Substitutions in a minibinder against an ArnR1-like winged helix-turn-helix protein

The target was an ArnR1-like winged helix-turn-helix domain-containing protein from Nitrososphaerota.

Target sequence: MSEESIGDKFLRKLYEKTVKNGIESIDRDEIGNEIGMINMQMDNLIDELTSDGYIKKKGRTKIYLTDNGRKRAEF

Starting binder: GKYKVKKIDENDYKEIMKQIKDKKLVDLSKVKKKFANKVETDKGTFYVGILMWKKPGGLLDSKQFVYKKDKNGKLKLVATYNGSVPIKFLQQ

Co-folded model of the target and the binder:
Amino acid sequence: MSEESIGDKFLRKLYEKTVKNGIESIDRDEIGNEIGMINMQMDNLIDELTSDGYIKKKGRTKIYLTDNGRKRAEF
Amino acid sequence: GKYKVKKIDENDYKEIMKQIKDKKLVDLSKVKKKFANKVETDKGTFYVGILMWKKPGGLLDSKQFVYKKDKNGKLKLVATYNGSVPIKFLQQ
Repeated sequence: MSEESIGDKFLRKLYEKTVKNGIESIDRDEIGNEIGMINMQMDNLIDELTSDGYIKKKGRTKIYLTDNGRKRAEF
Repeated sequence: GKYKVKKIDENDYKEIMKQIKDKKLVDLSKVKKKFANKVETDKGTFYVGILMWKKPGGLLDSKQFVYKKDKNGKLKLVATYNGSVPIKFLQQ
């Protein structure tokens, strides 16, 4: 396994910040800032992960993992 | 790291995408999304072209092309990154 896609990197970080800490959702900017993602790149990634069924939006800026997203991030 | 993302001029965007295409830096036929932004930092202004595609078996990936204008206003490629641009680079 050479390099992790930015999508998988995002899901893994989201898992660390929510599931592992017992938090349901988190502000998407907290994830983006940690992995060095520029905001416009993050908008596109979040839309794609949402469309693929790995995350859901909550309110204006918060996101959380779906069951499929959590399973993907665990691996 | 502090930075501001601004809307890039259409001419700068076109020049970045032209350089990427002309120099065959990426196979554009597989690209799902392409865009660029102007990024203002304490260390200067950068122009970041971003290409995104789906990897086989999964999730979105990306490549970034970081440009800076020289004294004559010409866009010069100064770095590329897979995945994301390190914030520390934009502050050098």

All structures here, and every gain, loss or tie, were computational estimates rather than measurements.

The first variant carried p.Phe35Met on the binder, and its predicted affinity roughly matched the starting design's. Phe35, in strand 2, had rested against the target's helical Met40, Gln41 and Asn44. Methionine is also large and hydrophobic and may have substituted adequately, but the variant could not be placed reliably. The starting design remained the current lead.

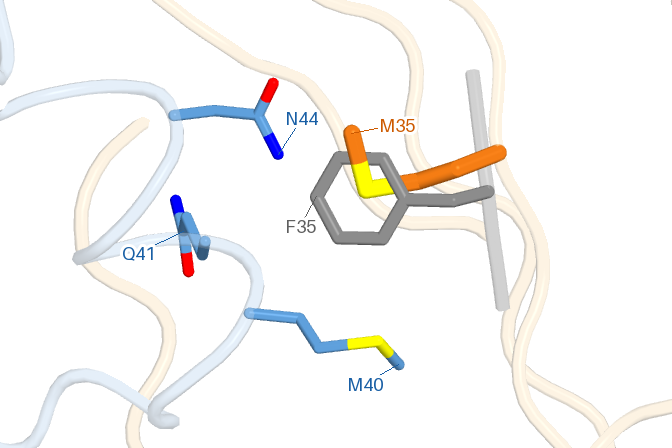
Binder p.Phe35Met by target Met40, Gln41 and Asn44, with the old side chain gray, the new one orange and target residues blue. These views use one predicted model apiece and draw its polar contacts as dashes; some don't hold up in repeat predictions, and the text doesn't count them.

With p.Lys55Arg and p.Asn82Asp, affinity was expected to stay put. Arg55, in strand 3, kept lysine's hydrogen bond to the target's Glu3 backbone and its contact with Ser5. Position 82 in strand 5 had lacked a steady partner, and aspartate brought a negative charge near that same Glu3. Repulsion may have offset a benefit from arginine. Neither substitution was kept.

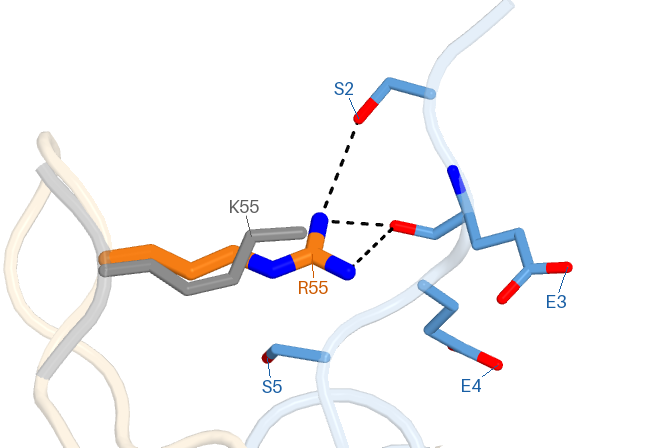
Binder p.Lys55Arg by target Ser2, Glu3, Glu4 and Ser5.

The variant with p.Phe35Asn and p.Gly83Phe was predicted to bind less strongly than the current lead and was dropped. Asparagine offered less nonpolar surface to the target's Met40, while phenylalanine added bulk to a loop glycine whose backbone had hydrogen-bonded to target Gln41. Either could have hurt, and the binding geometry was uncertain.

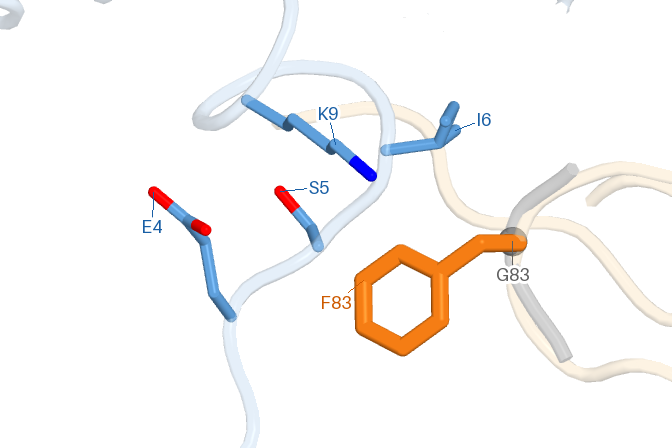
Binder p.Gly83Phe by target Glu4, Ser5, Ile6 and Lys9.

Carrying p.Met52Gln and p.Leu59Ala, the binder was predicted to bind worse, so both were discarded. Met52 in strand 3 had touched target Asn44, and Leu59 in strand 4 had nestled among target Gly7, Asp8, Leu49, Tyr54 and Arg72. Alanine would leave much of that space empty, but no dependable model emerged, and glutamine may have shared the blame.

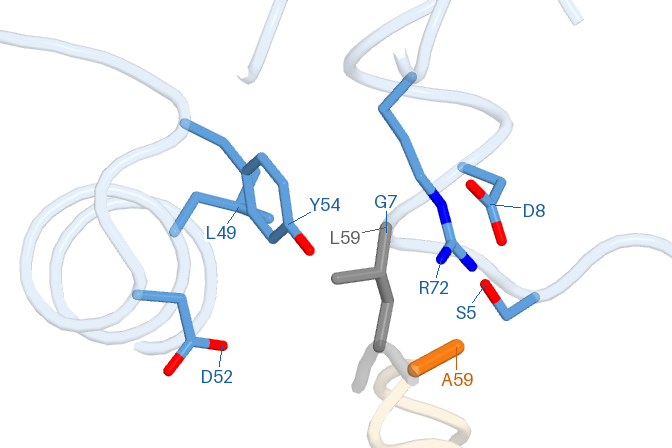
Binder p.Leu59Ala, overlaid on the earlier design's pose, by target Gly7, Asp8, Leu49, Tyr54 and Arg72.

Against the current lead, p.Lys33Ile with p.Leu60Gln was computed to be weaker and was set aside. Isoleucine could not reproduce the hydrogen bond from Lys33, in strand 2, to target Asn44. Leu60 in strand 4 had lain against target Leu45 and Glu48, with a backbone hydrogen bond to Gly7. A polar amide plausibly suited Leu45 less well, though the new contacts were unresolved.

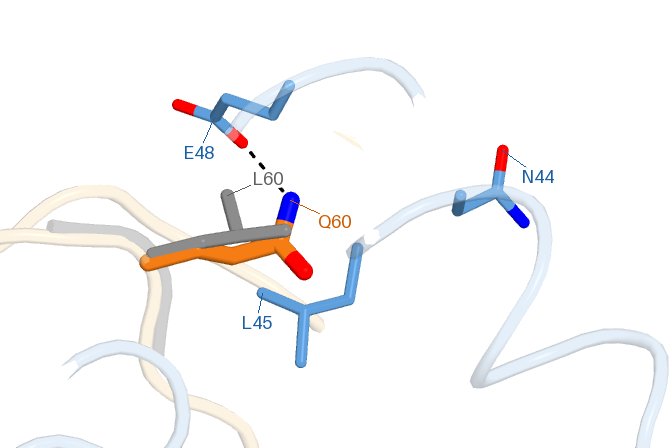
Binder p.Leu60Gln by target Asn44, Leu45 and Glu48.

The next variant carried p.Phe35Trp, and predicted affinity was about level with the current lead, which stayed. Tryptophan's position over the target's Met40, Gln41 and Asn44 was uncertain. Together with the methionine result, this suggested that the site tolerated different large hydrophobic side chains.

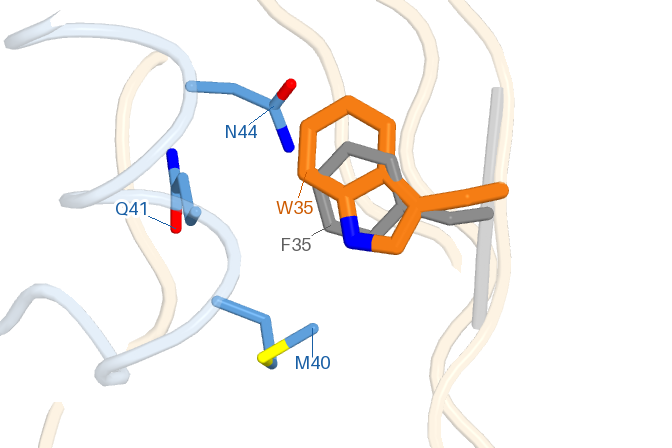
Binder p.Phe35Trp by target Met40, Gln41 and Asn44.

With p.Leu59Tyr, affinity was expected to decrease, and leucine was retained. No trustworthy arrangement was found, but a rigid ring may have fitted poorly between the target's Gly7, Leu49 and Tyr54. Since the alanine-containing variant had also lost ground, leucine's size and shape seemed to matter.

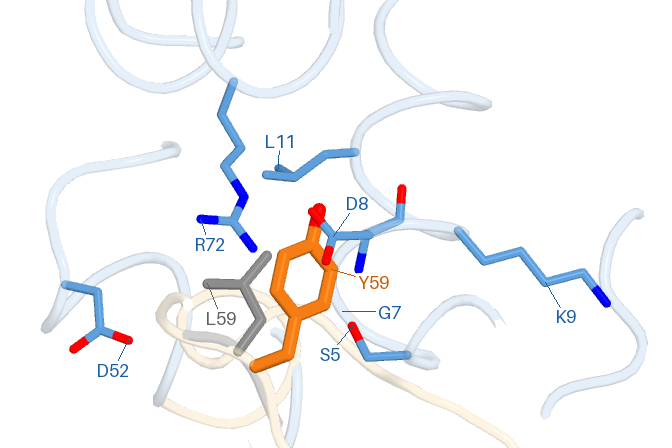
Binder p.Leu59Tyr, overlaid on the earlier design's pose, by target Gly7, Asp8, Leu11, Asp52 and Arg72.

The variant with p.Ser62Gly and p.Ile87Asn was predicted to bind about as strongly as the current lead and was not adopted. In strand 4, glycine gave up serine's hydrogen bond to target Gln41 and only grazed Ile6. Asn87, in a loop, still met target Gly36 and added a hydrogen bond to the Asn33 backbone. Binder Ile50 also reached target Ile38, while binder Met52 left target Asn44. Gains and losses may have balanced.

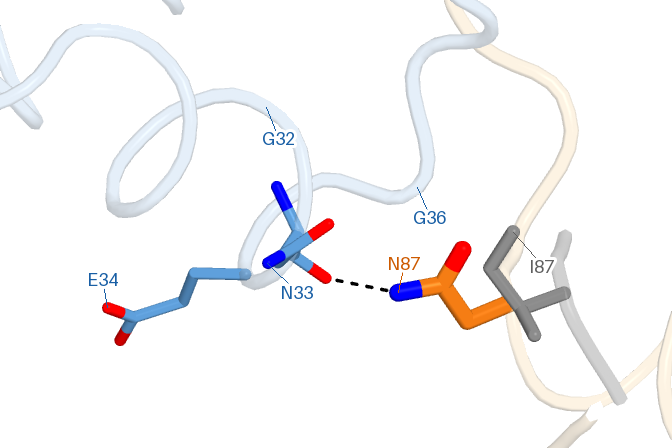
Binder p.Ile87Asn by target Gly32, Asn33, Glu34 and Gly36.

Carrying p.Lys32Glu and p.Gln64Lys, the binder was predicted to bind worse, and the current lead stood. Lys32 in strand 2 had formed a salt bridge with target Glu48, so reversing its charge would be expected to turn attraction into repulsion. Gln64 in strand 4 had only brushed target Gln41. The model was too uncertain to show what either replacement did.

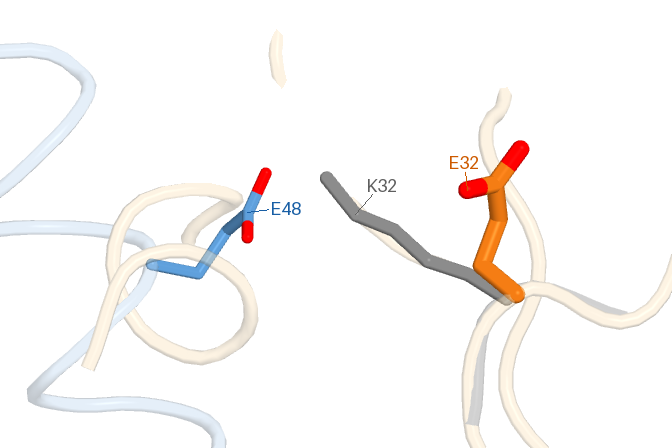
Binder p.Lys32Glu, overlaid on the earlier design's pose, by target Glu48.

Against the current lead, p.Lys33Tyr with p.Pro86Asp was computed to be stronger. Tyrosine gave up lysine's hydrogen bond to target Asn44 but lay across both Asn44 and Glu48 and hydrogen-bonded to Glu48, while binder Lys54 lost its close contact with that glutamate. Loop position 86 had no steady partner before or after. A ring spanning a helical turn was the likelier explanation, though it was not tested alone. This variant became the current lead.

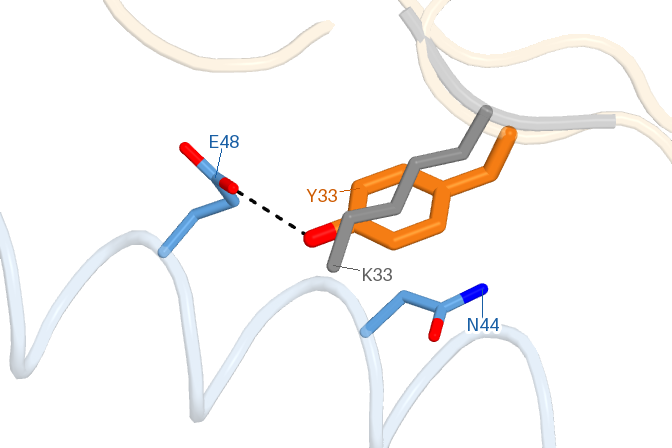
Binder p.Lys33Tyr by target Asn44 and Glu48.

A variant then carried p.Lys55Arg alone, and predicted affinity increased. In this background, Lys55 had made only glancing contact with the target's Glu3 and Ser5. Arginine hydrogen-bonded to the Glu3 backbone and settled against Ser5, probably helped by its long reach and broad guanidinium group. Its earlier tie could have reflected either the accompanying Asp82 or a lysine that already made those contacts. Arg55 joined the current lead.

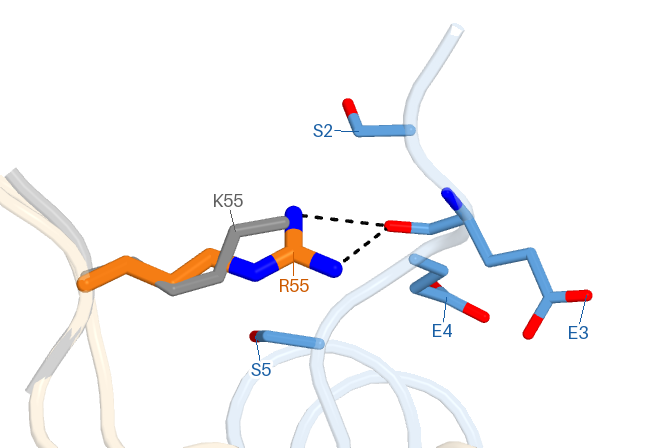
Binder p.Lys55Arg by target Ser2, Glu3, Glu4 and Ser5.

With p.Phe35Ala and p.Gly58Ser, affinity was expected to fall sharply, and both were rejected. Alanine still touched target Met40 but no longer Gln41. Ser58 in strand 4 met target Asp52, where glycine had skimmed Arg72. Binder Val5 and Ile50 gained contacts with target Ile38 and Gln41, respectively, but binder Asp61 lost its hydrogen bond to the target's Ile6 backbone. Lost bulk at 35, a less flexible backbone at 58, or both may have been responsible.

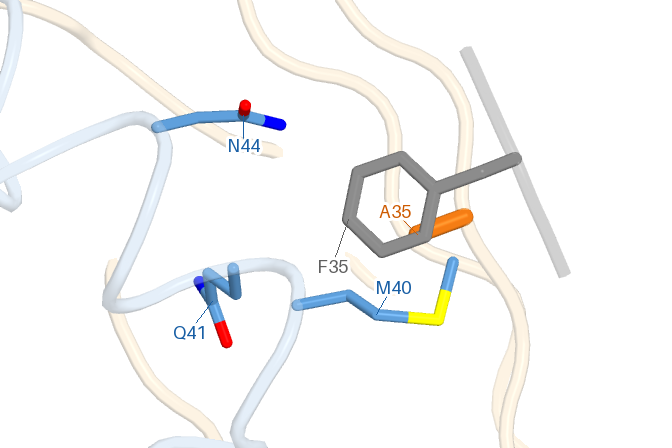
Binder p.Phe35Ala by target Met40, Gln41 and Asn44.

The p.Ser84Asn variant was modelled as binding about as strongly as the current lead and was not kept. Asparagine preserved this loop position's hydrogen bond to the target's Ile35 backbone, added one to Lys9, and leaned on Ile6 and Ile35. The contacts did not explain the lack of a gain.

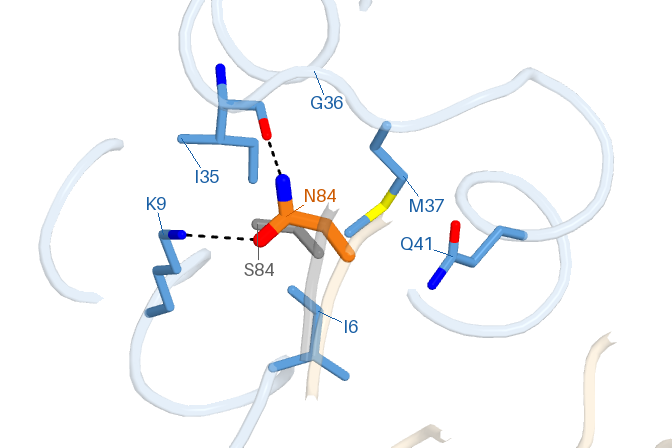
Binder p.Ser84Asn by target Ile6, Lys9, Ile35, Gly36, Met37 and Gln41.

Carrying p.Ser84Ala, the binder was predicted to bind much like the current lead, which again stayed. Alanine lost the hydrogen bond and only lightly touched target Ile6 and Ile35, suggesting that serine's bond contributed little in this background.

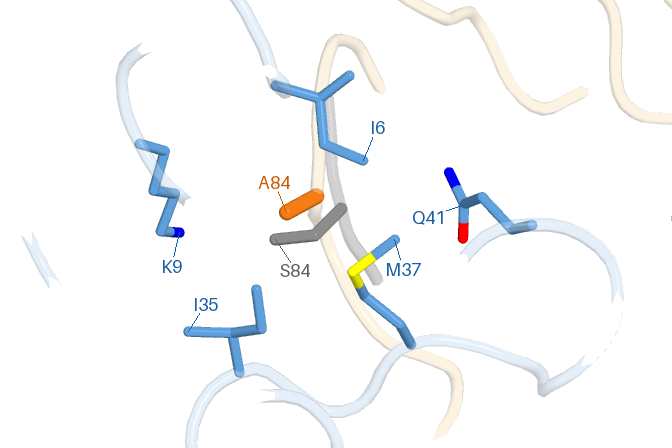
Binder p.Ser84Ala by target Ile6, Lys9, Ile35, Met37 and Gln41.

Against the current lead, p.Gln64Asp with p.Ser84Asn was computed to be far stronger. Asp64 turned a marginal contact with target Gln41 into a hydrogen bond, a good match of carboxylate to amide. Asn84 again bonded to target Lys9 and the Ile35 backbone, now resting against Ile6 and Met37. Binder Val48, Ile50 and Asp86 gained contacts with target Ile38, Gln41 and Ile35, respectively. Because Asn84 alone had been neutral, the gain seemed to need Asp64, either by itself or in partnership. Both entered the current lead.

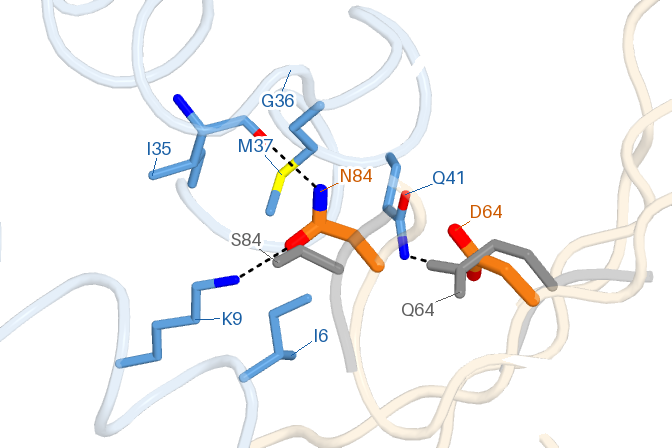
Binder p.Ser84Asn and p.Gln64Asp by target Ile6, Lys9, Ile35, Gly36, Met37 and Gln41.

Another variant carried p.Ser62Val and p.Asn84Glu; predicted affinity decreased steeply, and it was discarded. Valine traded the hydrogen bond to target Gln41 for contact with Ile6 and Met37. Glutamate lost asparagine's hydrogen bonds and hardly reached target Ile35 and Gly36. Binder Asn37 and Ile50 shifted from target Ile38 to Met40, binder Val48 also left Ile38, and binder Tyr3 bonded to target Asn39. Since variants with Gly62 or Ala84 had been tolerated, poorly fitting replacements may have mattered more than the missing bonds.

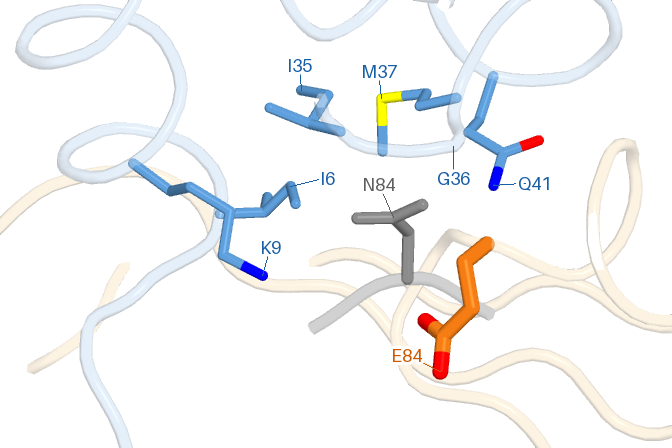
Binder p.Asn84Glu by target Ile6, Lys9, Ile35, Gly36, Met37 and Gln41.

With p.Lys54Met and p.Leu59Glu, affinity was expected to drop greatly, and neither was kept. Methionine could not form the salt bridge that Lys54, in strand 3, had made with target Asp52. Glutamate would put a negative charge into leucine's partly hydrophobic site beside target Asp8. Both were plausible costs, but the complex could not be modelled with confidence.

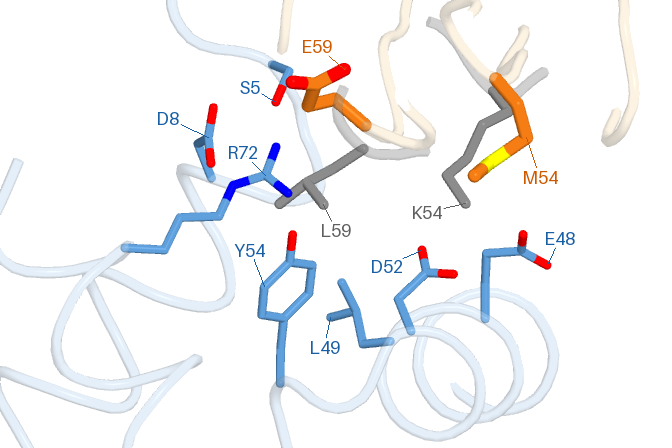
Binder p.Leu59Glu and p.Lys54Met by target Asp8, Glu48, Leu49, Asp52, Tyr54 and Arg72.

The best design overall carried p.Lys33Tyr, p.Lys55Arg, p.Gln64Asp, p.Ser84Asn and p.Pro86Asp. It was predicted to bind far better than the starting design, with a confidently modelled interface.

Final binder: GKYKVKKIDENDYKEIMKQIKDKKLVDLSKVKYKFANKVETDKGTFYVGILMWKRPGGLLDSKDFVYKKDKNGKLKLVATYNGNVDIKFLQQ

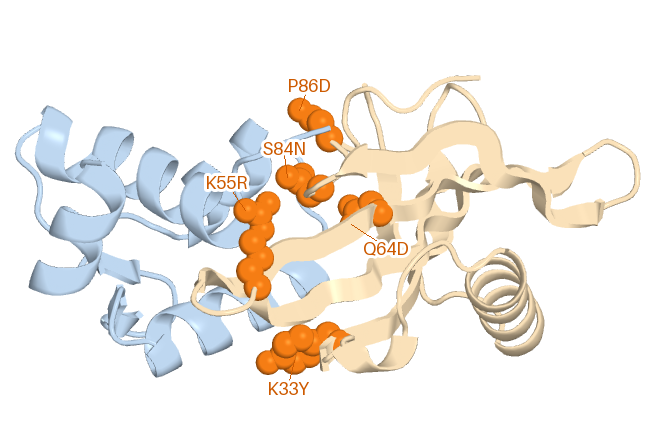
The whole final complex, with the target pale blue, the binder pale orange and side chains that differ from the start as orange spheres.

Along the target's helix from Met40 to Asp52, the predictions favored a large hydrophobic side chain at binder position 35, tyrosine at 33, leucine at 60, and lysines at 32 and 54 facing the acidic Glu48 and Asp52. Near the target's amino terminus, they favored binder Leu59 against Gly7 and Tyr54, and binder Arg55 reaching Glu3. They also favored binder Ser62 and Asp64 hydrogen-bonding to target Gln41, together with binder Asn84 bridging target Lys9 and Ile35, while binder Val48, Ile50 and Ile87 covered target Ile38.

The predictions argued against replacing binder Leu59, shrinking position 35, making 60 polar, removing the positive charge at 32 or 54, and combining valine at 62 with glutamate at 84. Of these warnings, only the one against tyrosine at 59 rested on a single substitution; the others were inferred from pairs.